# Nanobody substitutions against an endospore appendages core domain

The target was an endospore appendages core domain-containing protein from Paenibacillus.

Target sequence: MPCLCNNRGSFNDDICGTFMITAGNSLTVYAIDTSAPAIPPLPISGSVSVKASGGGHVDVTIRNSVGASIDTFTVPTGSTFTRTYGDIGFVALLNNTSSASGEYGLSLHY

Starting nanobody, numbered sequentially along the chain: QVQLVESGGGSVQPGESLRLSCQASGRISDLLAVAWYRQAPGKQRELVARIFDNGKTYYGDSAWGRFTISRDNTRNTVYLQMTSLNVEDTAVYYCNGIGFSPRPGRDDRSYWGRGTQVTVSS

Here is the predicted structure of the unmutated complex.
Amino acid sequence: MPCLCNNRGSFNDDICGTFMITAGNSLTVYAIDTSAPAIPPLPISGSVSVKASGGGHVDVTIRNSVGASIDTFTVPTGSTFTRTYGDIGFVALLNNTSSASGEYGLSLHY
Amino acid sequence: QVQLVESGGGSVQPGESLRLSCQASGRISDLLAVAWYRQAPGKQRELVARIFDNGKTYYGDSAWGRFTISRDNTRNTVYLQMTSLNVEDTAVYYCNGIGFSPRPGRDDRSYWGRGTQVTVSS
Repeated sequence: MPCLCNNRGSFNDDICGTFMITAGNSLTVYAIDTSAPAIPPLPISGSVSVKASGGGHVDVTIRNSVGASIDTFTVPTGSTFTRTYGDIGFVALLNNTSSASGEYGLSLHY
Repeated sequence: QVQLVESGGGSVQPGESLRLSCQASGRISDLLAVAWYRQAPGKQRELVARIFDNGKTYYGDSAWGRFTISRDNTRNTVYLQMTSLNVEDTAVYYCNGIGFSPRPGRDDRSYWGRGTQVTVSS
């Protein structure tokens, strides 16, 4: 897992954790603050890494800072997928079977 | 808050087709995913099919090649077209929706319909 959360003198944020998701439910692992800003926010780029360790595979959904869906991908059990985006506003993990567990990491760049 | 109402269930003979509908009270395009699950008596609920907000689909093993999930955003409806039905498809079919969560956290905004019965008997 890329969750060696090393932020020494960096302007990056590393967000990491473990997950267990039951059927018909989701886990939102990242969402931008939707407070009404006085000016349009700048896009936040970065990478999203998901490892599916147990149970079924995991679907990952990505929306940008204006709420538009920009990607959905499936991580098979036993795999780790990493994708990079120019504007990340929302990341959620979904399960297509009875349960799924694993780890996730986000490396965000300001 | 989203309410989901299933319809289109009924009794059919093996080999026949049936189309289920799931009507949403809010915009289904605002949901991350909409899915059909089913539960036969004495069995665990299982995923049949899911459609994501970008239109990508996923099918469970029991449905693959026979069922088609689709979405009509103008009617706020998700459909499950079932073909080549057999006795093992007899179950209550549930619509499930996963909403957009403004805060990180687990299991936010999951919505379930009351279900519609599908019976396949010779």

All structures and outcomes here were computed, and none has been tested experimentally.

## Round 1

Predicted binding for Asp30Asn+Leu31Asn+Asp53Glu+Gly105Leu was weaker than for the starting design, which remained the running best. The CDR1 substitutions, at positions 30 and 31, involved only glancing contacts with target Arg63. In CDR2, Glu53 preserved aspartate's salt bridge to target Arg63 and hydrogen bond to Ser69. In CDR3, Leu105 lost glycine's backbone hydrogen bond to target Thr28, a plausible cost, although this round could not isolate it.

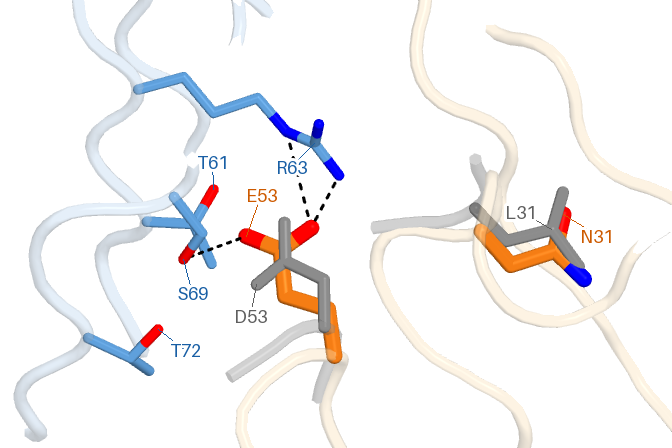
Asp53Glu and Leu31Asn near target Thr61, Arg63, Ser69 and Thr72, with old side chains gray, new ones orange and target residues blue. Dashes in these pictures mark polar contacts in a single prediction; the text counts only contacts that most of the models share.

## Round 2

In the Pro102Ser variant, the modelled association was weaker than in the running best. This CDR3 position only grazed the target around Ala31 with either residue, and binder Pro104 actually gained packing against that alanine. The contacts did not explain the decline, though losing proline may have loosened the loop.

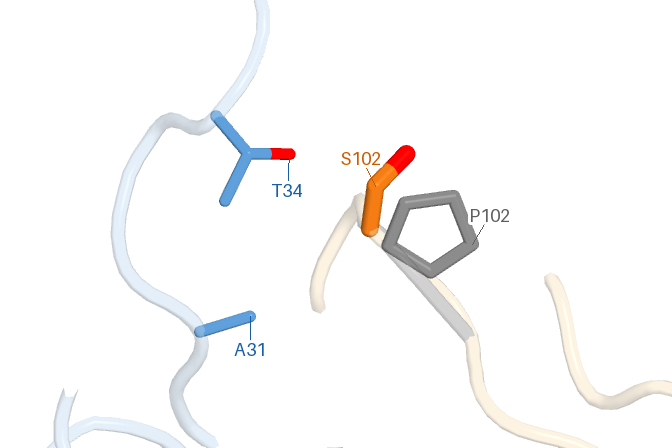
Pro102Ser with target Ala31 and Thr34.

## Round 3

The Arg106Glu variant's predicted grip was looser than before. Both residues merely brushed the target near Leu27, but contacts shifted far from this CDR3 position. The binder gained hydrogen bonds to target Arg63 and Thr74, while its Leu32 left target Phe90 and its framework Tyr37 left target Gly24. The trade was apparently unfavorable.

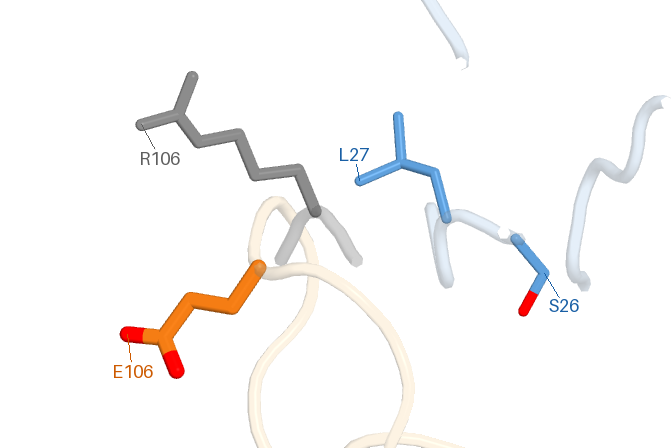
Arg106Glu with target Ser26 and Leu27.

## Round 4

With Leu32Lys, the binder was expected to bind far less strongly. Leucine in CDR1 had rested against target Phe90, and the lysine variant could not be placed reliably on the target. Putting a charge against an aromatic strand residue, with target Arg63 nearby, was probably costly.

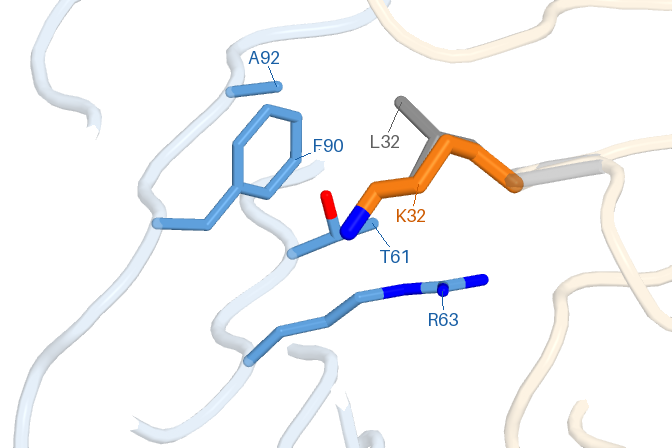
Leu32Lys, laid onto the earlier pose, with target Thr61, Arg63, Phe90 and Ala92.

## Round 5

Computed binding strength for Gly105Arg fell far below the running best. Glycine had hydrogen-bonded, backbone to backbone, with target Thr28, whereas arginine left no dependable binding mode. Glycine tolerates backbone angles that other residues resist, and CDR3 may have needed that freedom to meet the strand.

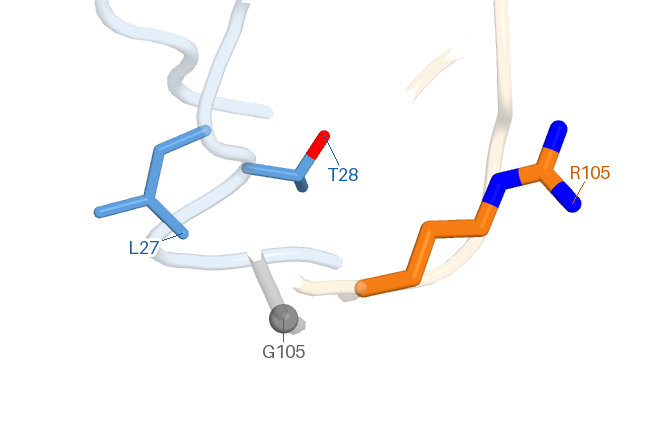
Gly105Arg with target Leu27 and Thr28.

## Round 6

Gly105Val gave a weaker predicted association than the running best. Valine lost the bond to target Thr28 and made no lasting contact of its own. Binder Ile98 and Pro104 also came away from target Gly24 and Tyr30, respectively, although binder Arg50 gained packing against target Leu94. With three different side chains now failing to keep the Thr28 bond, the likely requirement was glycine itself.

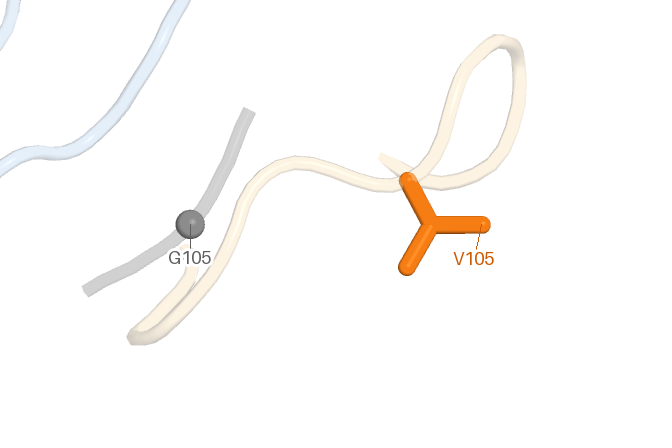
Gly105Val, with the old binder laid onto the new pose and no target residue close enough to draw.

## Round 7

The modelled grip of Asn54Ser+Pro102Ser+Arg106Glu+Asp108Ser was tighter than before, and it became the running best. In CDR2, Asn54 had only skirted the target, but Ser54 hydrogen-bonded to target Thr72 and, through its backbone, to Ser69. In CDR3, Ser108 turned a faint contact with target Ser26 into a backbone pairing, while Ser102 and Glu106 stayed peripheral. Binder Tyr37 switched from target Gly24 to target Asn96.

Pro102Ser and Arg106Glu had each been unfavorable alone. The new bonds at 54 and 108 therefore offered the likeliest explanation, but neither substitution was tested separately.

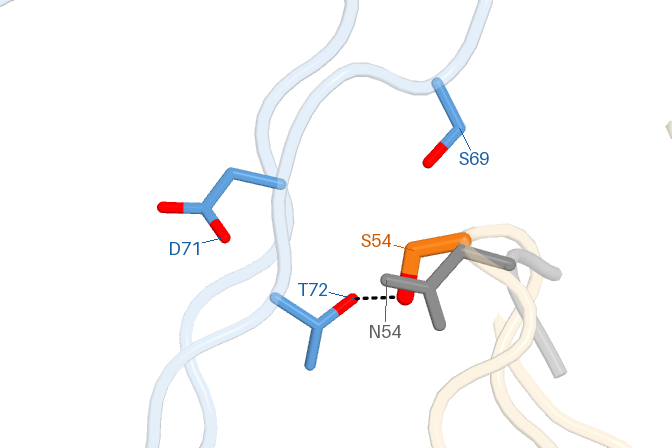
Asn54Ser with target Ser69, Asp71 and Thr72.

## Round 8

Given Phe100Trp, the binder was predicted to bind less strongly. Both rings lay against target Phe90, so the larger one found no new partner. Despite small gains elsewhere, binder Gly99 lost its backbone bond to target Ser26 and binder Phe52 lost its contact with target Leu94. The extra bulk in CDR3 may have nudged the binder out of place.

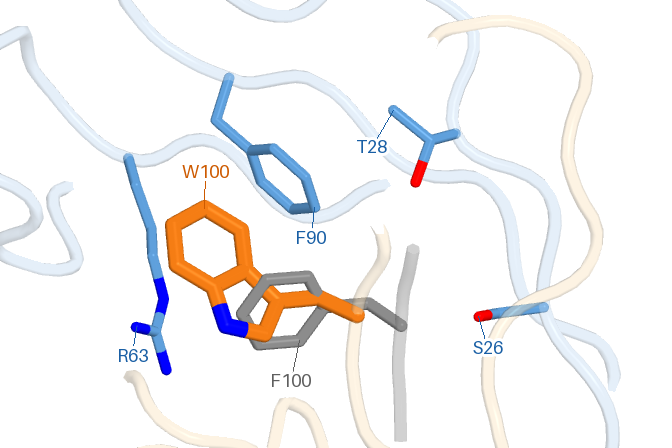
Phe100Trp with target Ser26, Thr28, Arg63 and Phe90.

## Round 9

Predicted binding for Asp53Gly was far weaker than for the running best. The aspartate had paired with the charge of target Arg63 and hydrogen-bonded to Ser69 in a nearby target loop. Glycine could supply neither interaction, and no convincing complex emerged, suggesting that this carboxylate anchored CDR2.

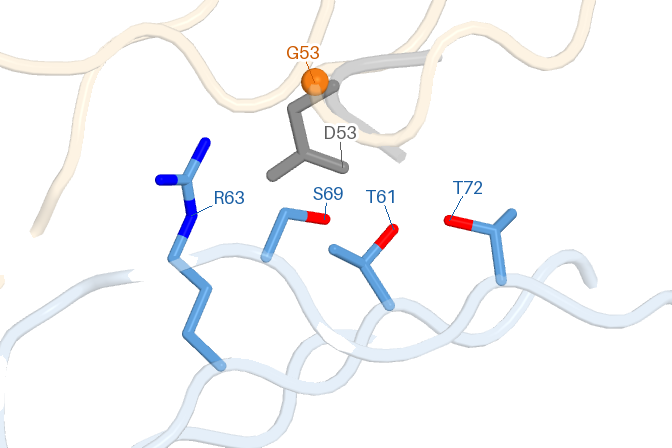
Asp53Gly with target Thr61, Arg63, Ser69 and Thr72.

## Round 10

In the Ala35Glu+Phe52Gly+Asp53Tyr+Gly105Phe variant, the computed association was much weaker, and the binder's placement became uncertain. Binder Ala35 had made no consistent contact, but Phe52 had covered target Asp59, Thr72 and Leu94. The variant removed that ring together with the acid facing target Arg63 and the glycine pairing with target Thr28. Any of these losses could have contributed.

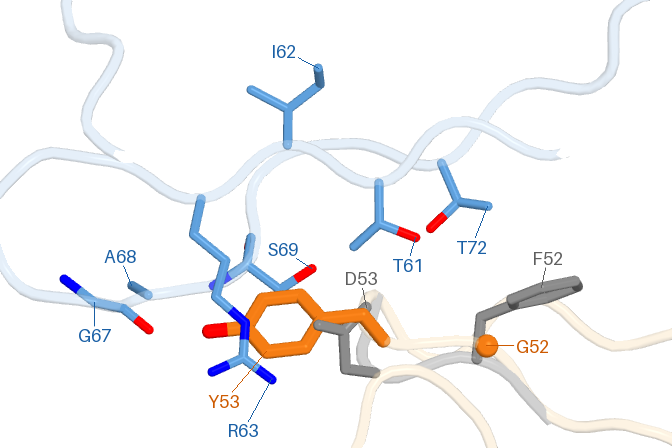
Asp53Tyr and Phe52Gly, laid onto the earlier pose, with target residues including Thr61, Arg63, Ser69 and Thr72.

## Round 11

The Ser101Tyr variant's predicted grip was far looser than before. The backbone at this CDR3 position still bonded to target Thr28, but the ring added no contact. Hydrogen bonds disappeared from binder Tyr37, Ser54 and Gly99 to target Asn96, Ser69 and Ser26, respectively, against modest gains around target Asn25 and Ser26. Such scattered losses suggested that accommodating tyrosine disturbed the whole fit.

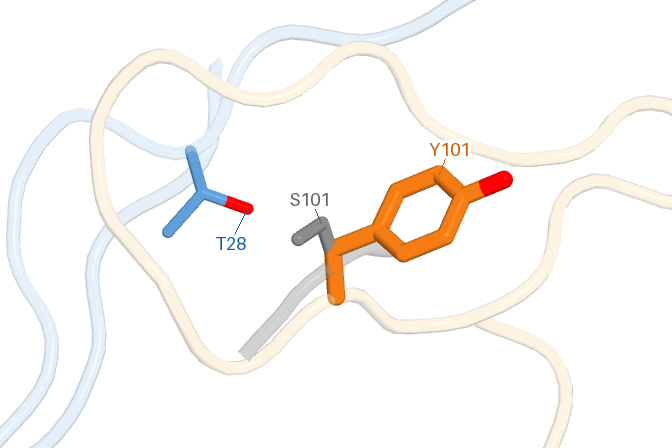
Ser101Tyr with target Thr28.

## Round 12

Carrying Phe52Thr+Asp53Asn+Gly99Asn+Pro104Glu, the binder was expected to bind far less strongly, and no trustworthy arrangement was found. In CDR2, threonine shrank the surface that had met target Leu94, and asparagine removed the charge opposite target Arg63. In CDR3, Gly99 had bonded to target Ser26, and Pro104 had nestled against target Tyr30 and Ala31. The individual costs could not be separated.

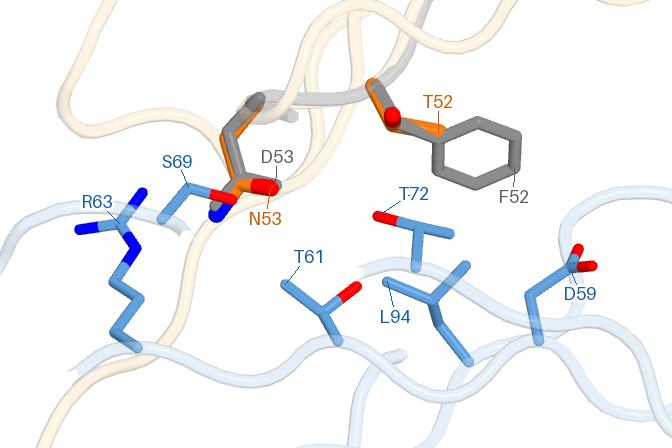
Phe52Thr and Asp53Asn, laid onto the earlier pose, with target Asp59, Thr61, Arg63, Ser69, Thr72 and Leu94.

## Round 13

Modelled binding strength for Asp107Val was higher than for the running best, so it was carried forward. Aspartate had hovered beside target Asn25, Ser26 and Leu27 without a charged partner, whereas valine settled against Asn25. Valine is cheaper to take out of water and favors extended backbone, both of which probably suited this stretch of CDR3.

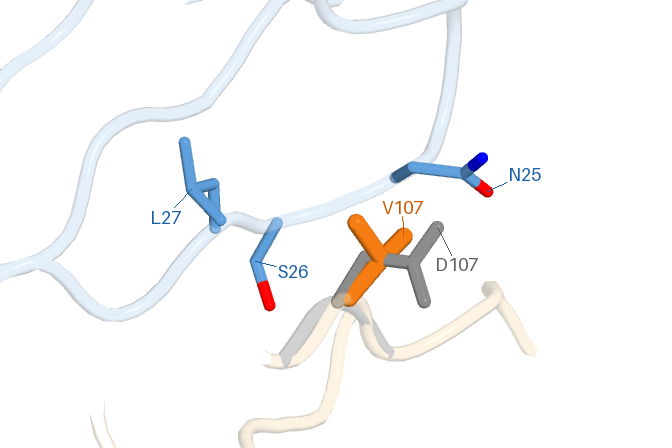
Asp107Val with target Asn25, Ser26 and Leu27.

## Round 14

Gly99Pro weakened the predicted association relative to the running best. Glycine's backbone hydrogen bond to target Ser26 dwindled to a passing contact. Proline lacks an amide hydrogen and restricts the backbone, and either feature could have broken the bond. New packing between binder Tyr58 and target His57 evidently did not compensate.

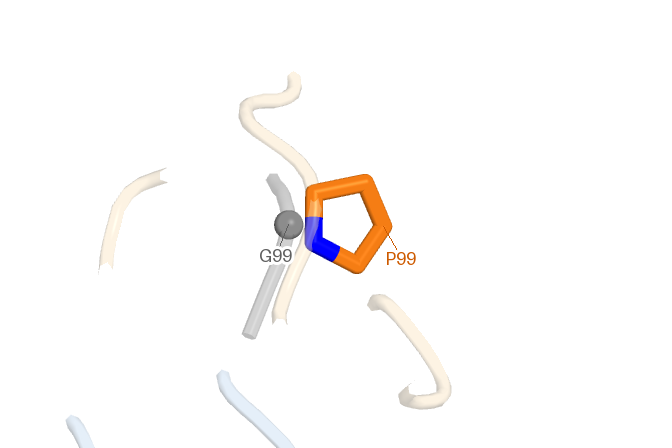
Gly99Pro, with no target residue close enough to draw.

## Round 15

The Ala33Glu variant's computed grip was tighter than before, making it the running best. Alanine in CDR1 had made no regular contact, but glutamate reached target Asn96, lying against it and forming a hydrogen bond. Binder Tyr37 also engaged that asparagine more fully.

Glu33 sat near target Asp59, normally a repulsive arrangement. However, binder Arg50 moved from target Asn96 into a salt bridge with Asp59, which may have offset the repulsion. These gains apparently outweighed the packing lost between binder Leu32 and target Phe90, and between binder Pro104 and target Tyr30.

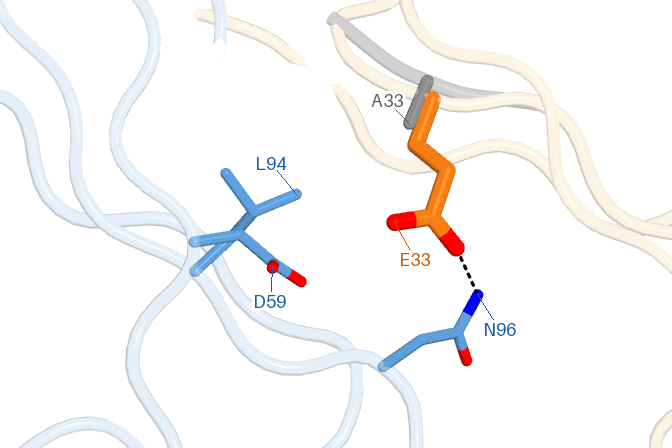
Ala33Glu with target Asp59, Leu94 and Asn96.

## Round 16

With Arg103Tyr, the binder was predicted to bind about as strongly, and the running best was retained. Both residues only skimmed target Thr28, so the side chain at this CDR3 position probably contributed little.

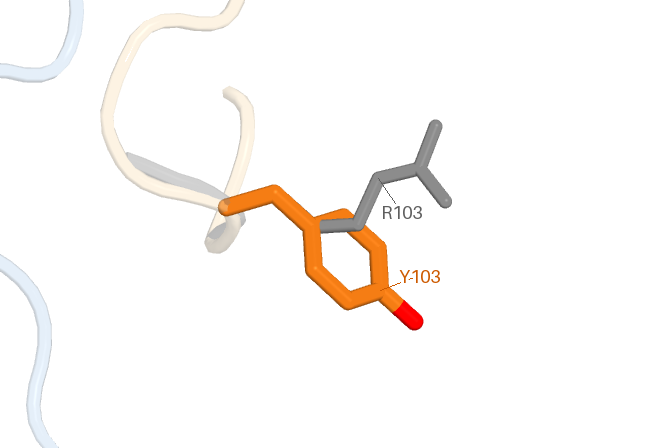
Arg103Tyr, with no target residue close enough to draw.

## The final design

The overall best carried Ala33Glu+Asn54Ser+Pro102Ser+Arg106Glu+Asp107Val+Asp108Ser. Its interface was modelled with confidence, and its predicted binding was far stronger than the starting design's.

Final sequence: QVQLVESGGGSVQPGESLRLSCQASGRISDLLEVAWYRQAPGKQRELVARIFDSGKTYYGDSAWGRFTISRDNTRNTVYLQMTSLNVEDTAVYYCNGIGFSSRPGEVSRSYWGRGTQVTVSS

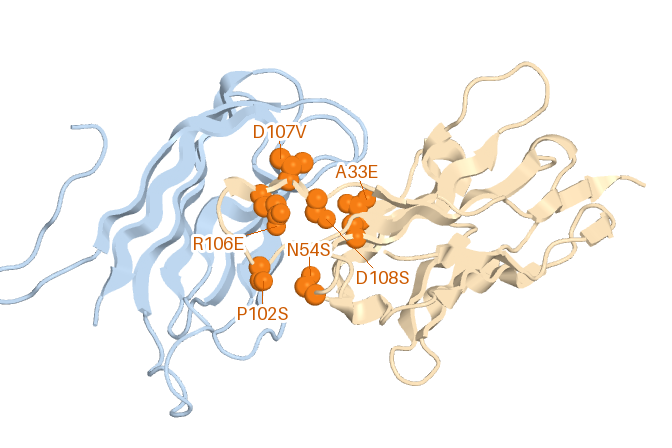
The final complex, with the target pale blue, the binder pale orange and side chains differing from the start as orange spheres.

## What this target wants from a binder

The predictions favored a CDR3 that followed target Gly24 through Thr28 using backbone hydrogen bonds, made from binder positions 99, 101, 105, 106, 108 and 110. They preferred glycine at 99 and 105, serine over tyrosine at 101, and valine over aspartate at 107.

Across the target's strands, they favored nonpolar side chains: binder Leu32, Phe52 and Ile98 around target Leu94, and binder Phe100 against target Phe90. Beside these, they favored an acid at binder 53 facing target Arg63 and Ser69, and glutamate at binder 33 reaching target Asn96, with binder Arg50 countering target Asp59. Serines at binder 54 and 108 also bonded to the target, though their benefit was seen only in combination.

The changes to avoid, by these predictions, were lysine at binder 32, loss of the acid at 53, proline at 99, larger side chains at 100 or 101, and replacement of Gly105.